# Mutating a nanobody against ribonuclease VapC

The target is ribonuclease VapC from Pseudomonadota: MRADAFVDTNILLYAISTAPEEAARKQRAREILAQPDWGLSIQVLQEFYVNATRPPQPAMRHEDAEAAIRQLLLRPVADNNAALLLDALRLKARYQLSYWDAAIVAAAVQLGASVLYSEDLQDGQEIEGVTVVNPFPKA

The starting nanobody binder, numbered sequentially: QVQLVESGGGLVQSGDSLRLSCTASGRSLSDFFMGWYRQAPGKRRELVADILGDGRTFYADSVKGRFTISRDNTKDTVYLQMNSLKPEDTAVYYCNAFDIRTMTTYWGKGTQVTVSS

All structures and outcomes here are computed predictions, not laboratory measurements.

## 1. Positions 56 and 105

What are the binder mutations Arg56Tyr and Thr105Asp predicted to do to binding? Diminish it greatly. Binder Arg56 hydrogen-bonds to the backbone of target Pro58 and Ala59, while Thr105 only grazes target Arg30. The variant cannot be placed reliably, perhaps because those bonds are lost. The starting design remains the incumbent.

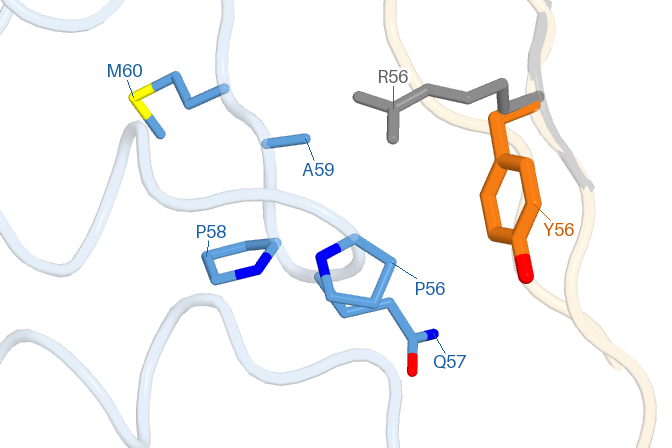
Arg56Tyr overlaid on the earlier pose, with the old side chain gray, the new one orange and target residues, including Pro58 and Ala59, blue. Each close-up shows one of several predicted models, with close polar atoms joined by dashes; the text counts only contacts that most of the models share.

## 2. Positions 50 and 98

Will Asp50Phe and Phe98Tyr let the binder engage the target more strongly? No, far less strongly, the model predicts. Asp50Phe removes the charge that pairs with target Lys26, and Phe98Tyr adds a hydroxyl to a ring resting against target Ala15, Ile16 and Arg30. Either could explain why no dependable complex emerges.

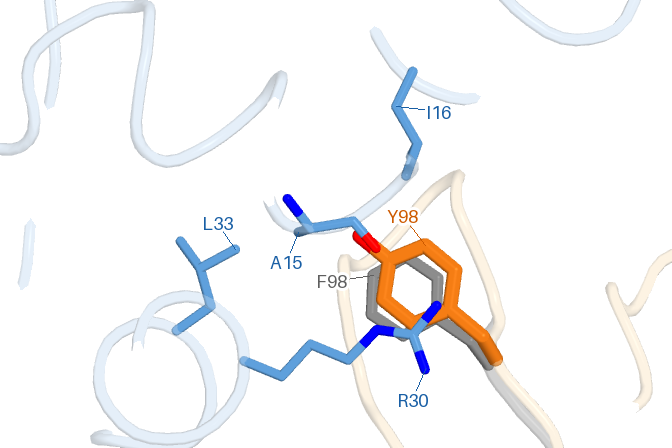
Phe98Tyr overlaid on the earlier pose, beside target Ala15, Ile16 and Arg30.

## 3. Positions 101 and 102

How does the Arg101Tyr/Thr102Ser variant stack up against the incumbent on predicted binding? Ahead of it, so both mutations stay. Where arginine lies against target Ala67, tyrosine also covers Asp64 and Ala68 and hydrogen-bonds to Asp64, plausibly fitting this helix better. Binder residue 102 skims target Gln71 either way.

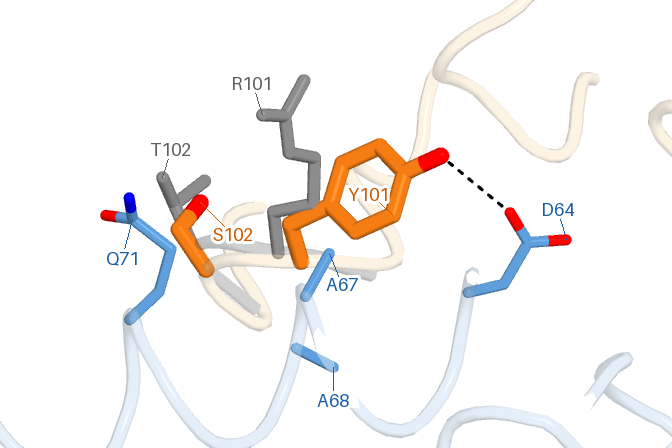
Arg101Tyr and Thr102Ser with target Asp64, Ala67, Ala68 and Gln71.

## 4. Positions 50 and 103

What are Asp50Gly and Met103Arg expected to do to binding? Weaken it sharply. Glycine cannot form the salt bridge to target Lys26, and arginine brings charge where methionine nestles among target Leu12, Leu33, Phe48 and Leu72. Both look costly, and the variant's placement is uncertain.

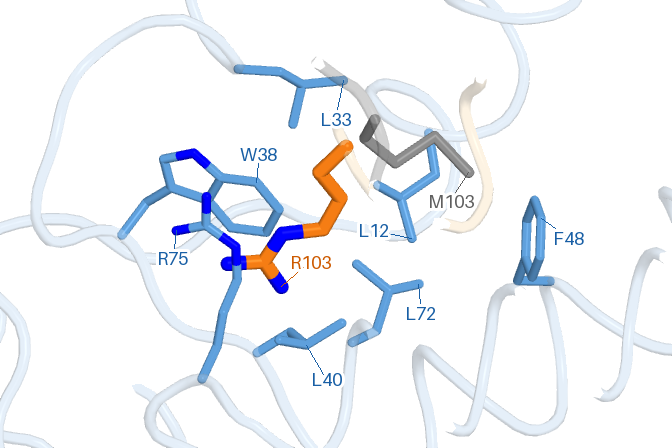
Met103Arg overlaid on the earlier pose, among target Leu12, Leu33, Phe48 and Leu72.

## 5. Positions 98 and 101

Will Phe98Gln and Tyr101Arg strengthen engagement? No, it is predicted to be much weaker. The binder gives up two aromatic rings, one against target Ala15, Ile16 and Arg30, the other against Asp64, Ala67 and Ala68. Flexible polar replacements may cover these surfaces poorly; no convincing arrangement appears.

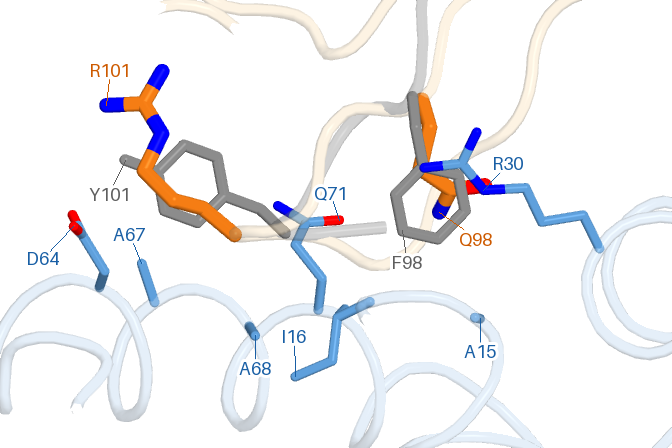
Phe98Gln and Tyr101Arg with target Ile16, Arg30, Asp64 and Ala67.

## 6. Positions 52 and 103

Where does the Leu52His/Met103Phe variant stand on modelled binding? Ahead of the incumbent, which it replaces. Phenylalanine keeps methionine's contacts and adds target Ala15, Ile16 and Met60, suggesting that it fills a hydrophobic pocket more completely. Histidine retains contact with target Thr18 and adds a hydrogen bond to Ala59's backbone, so either mutation may contribute.

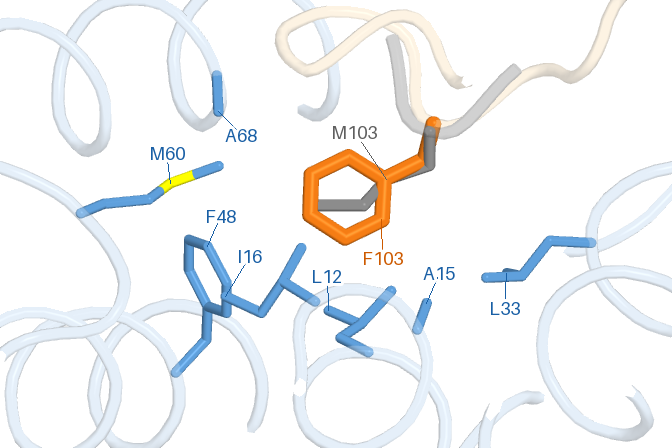
Met103Phe among target Leu12, Ala15, Ile16 and Met60.

## 7. Positions 33 and 52

What are Phe33Ala and His52Phe predicted to do to binding? Diminish it. Alanine loses the contact with target Ile16. The new binder Phe52 reaches that residue, but lacks histidine's hydrogen bond to the backbone of target Ala59. The added packing apparently fails to repay the losses.

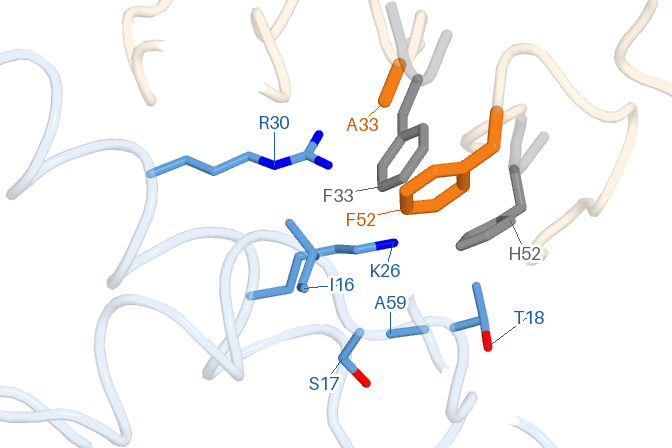
Phe33Ala and His52Phe near target Ile16, Thr18 and Ala59.

## 8. Positions 58 and 100

Will Phe58Ile and Ile100Met let the binder hold on more strongly? Yes, far more strongly in the prediction, and both carry forward. Binder Ile58 keeps target Pro20 and Ala23 and adds Thr18 and Ala19, so a branched chain may follow this loop better than a ring. Binder Met100 settles against target Asp64, which its predecessor only brushes.

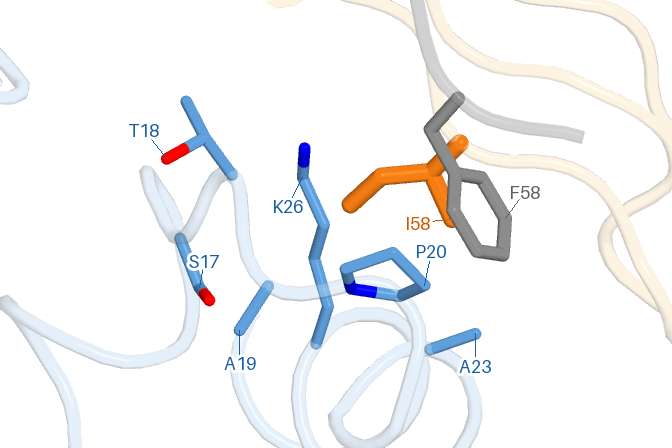
Phe58Ile beside target Thr18, Ala19, Pro20 and Ala23.

## 9. Positions 31 and 105

How does the Asp31Asn/Thr105Asp variant compare on predicted binding? It comes out ahead and becomes the incumbent. Direct contacts explain little: before and after, binder residue 31 has no steady partner and 105 only grazes target Arg30. Longer-range attraction between aspartate and that arginine might help. The result also casts suspicion on Arg56Tyr in the first variant, although the background differs.

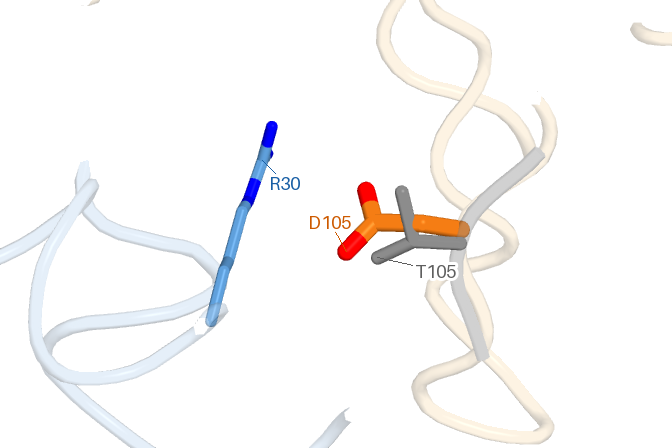
Thr105Asp near target Arg30.

## 10. Positions 52 and 103

What are His52Arg and Phe103Asn expected to do to binding? Reduce it severely. Binder His52 rests on target Thr18, while Phe103 fills the pocket lined by target Leu12, Leu33, Trp38 and Phe48. Small, polar asparagine is the likelier culprit, but with two mutations and no trustworthy structure, that remains an inference.

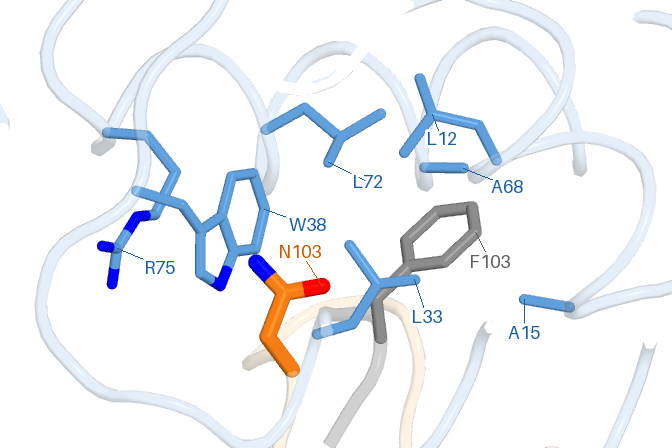
Phe103Asn with target Leu12, Leu33, Trp38 and Leu72.

## 11. Positions 50 and 101

Will Asp50Glu and Tyr101Phe tighten binding? No, the model expects it to loosen. Glutamate preserves the salt bridges, now to target Lys26 and Arg30, but its extra length may shift the framework: binder Leu47 loses its contact with target Ala23 and its backbone hydrogen bond to Gln27. Phenylalanine packs like tyrosine but cannot hydrogen-bond to target Asp64.

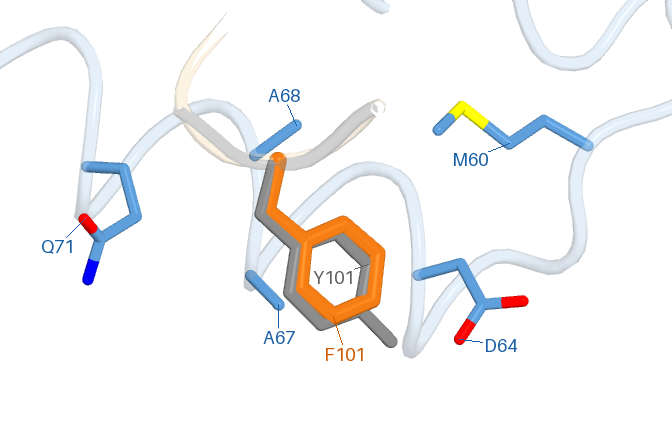
Tyr101Phe against target Asp64, Ala67 and Ala68.

## 12. Positions 50 and 58

How does the Asp50Pro/Ile58Asp variant stack up on computed binding? Far behind the incumbent. Proline forfeits both salt bridges and may distort the binder's backbone, while aspartate puts charge where isoleucine fits against target Thr18, Ala19 and Pro20. The model cannot position this variant with confidence.

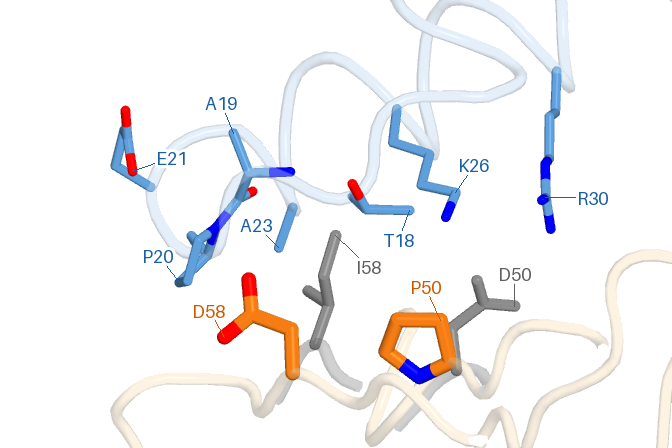
Asp50Pro and Ile58Asp overlaid on the earlier pose, near target Pro20, Lys26 and Arg30.

## 13. Positions 102 and 105

What are Ser102His and Asp105Ile predicted to do to binding? Diminish it. Histidine gains packing and a hydrogen bond with target Gln71, and binder residue 105 still only skims target Arg30, so contacts do not explain the decline. Losing negative charge near that arginine is one possibility.

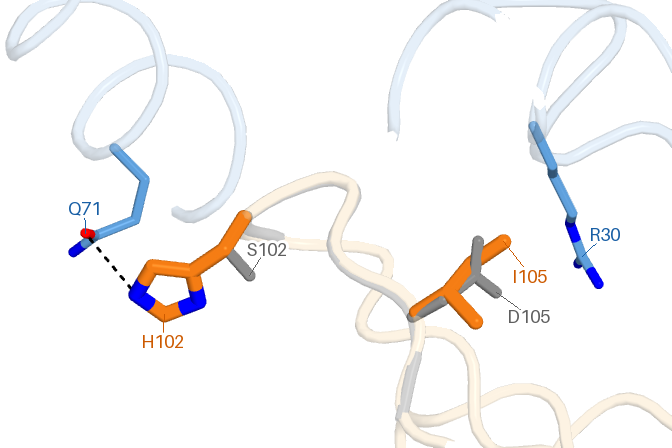
Ser102His and Asp105Ile with target Gln71 and Arg30.

## 14. Positions 50 and 101

Will Asp50Trp and Tyr101Leu make the binder engage more strongly? No, much less strongly, as modelled. Tryptophan trades the salt bridges to target Lys26 and Arg30 for packing, and its bulk may explain lost framework contacts with target Ala23 and Gln27. Leucine touches the same residues as tyrosine, without the hydrogen bond to target Asp64.

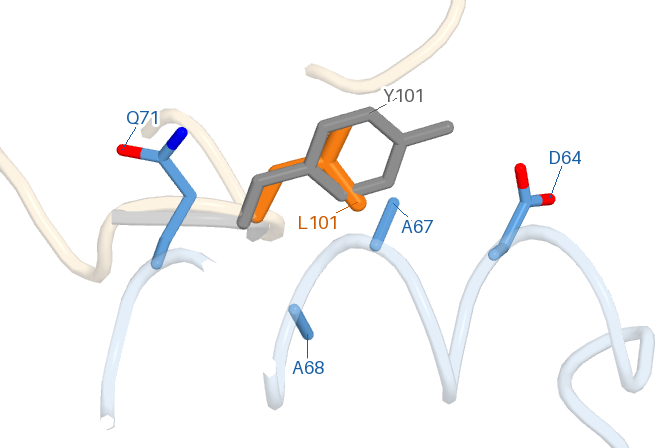
Tyr101Leu against target Asp64, Ala67 and Ala68.

## 15. Positions 103 and 105

Where does the Phe103Tyr/Asp105Tyr variant stand on predicted binding? Far behind the incumbent. Binder Tyr103 hydrogen-bonds to the backbone of target Leu12 but loses Trp38 and Phe48, suggesting that the pocket accommodates a hydroxyl poorly. Binder Tyr105 gains packing against target Arg30 and Ala34 but gives up a possibly useful charge.

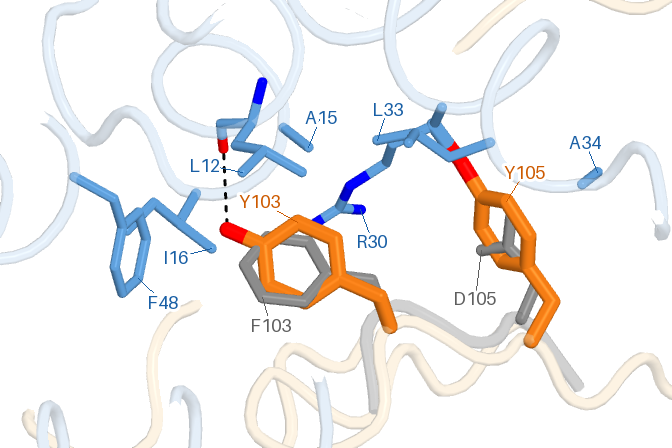
Phe103Tyr and Asp105Tyr with target Leu12, Arg30, Ala34 and Phe48.

## What this target wants from a binder

The best design is variant 9, predicted to bind far better than the start. It carries Asp31Asn, Leu52His, Phe58Ile, Ile100Met, Arg101Tyr, Thr102Ser, Met103Phe and Thr105Asp.

Its sequence is: QVQLVESGGGLVQSGDSLRLSCTASGRSLSNFFMGWYRQAPGKRRELVADIHGDGRTIYADSVKGRFTISRDNTKDTVYLQMNSLKPEDTAVYYCNAFDMYSFTDYWGKGTQVTVSS

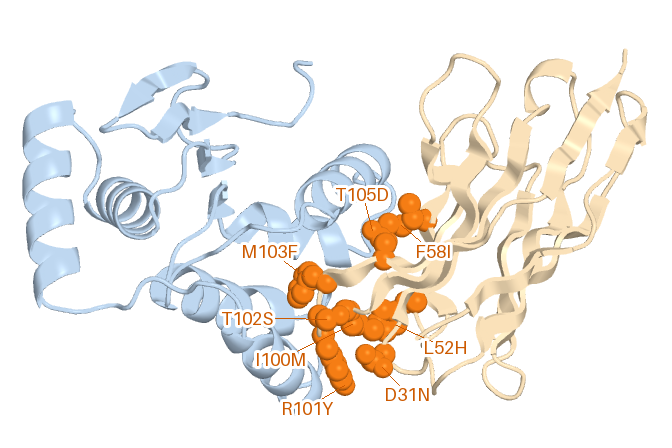
The final complex, with the target pale blue, the binder pale orange and side chains that differ from the start as orange spheres.

Mutations come in pairs throughout, so individual preferences are inferred. In the binder's CDR3 loop, the predictions favor Phe103 in the target's hydrophobic pocket, Phe98 against target Ala15 and Arg30, and Tyr101 offering both a ring and a hydrogen bond to target Asp64. Binder Met100 and Asp105 accompany gains, with less obvious roles.

In CDR2, they favor a short acid at 50 facing target Lys26 and Arg30, a branched hydrophobic residue at 58 along the target's Thr18 loop, and His52 and Arg56 beside that same threonine. Binder Phe33 adds packing against target Ile16, while framework residues Tyr37, Arg45 and Leu47 meet target Gln27.

The predictions argue against replacing binder Asp50, even with glutamate, putting polar or charged groups at 103, making 58 acidic, or removing the hydroxyl at 101.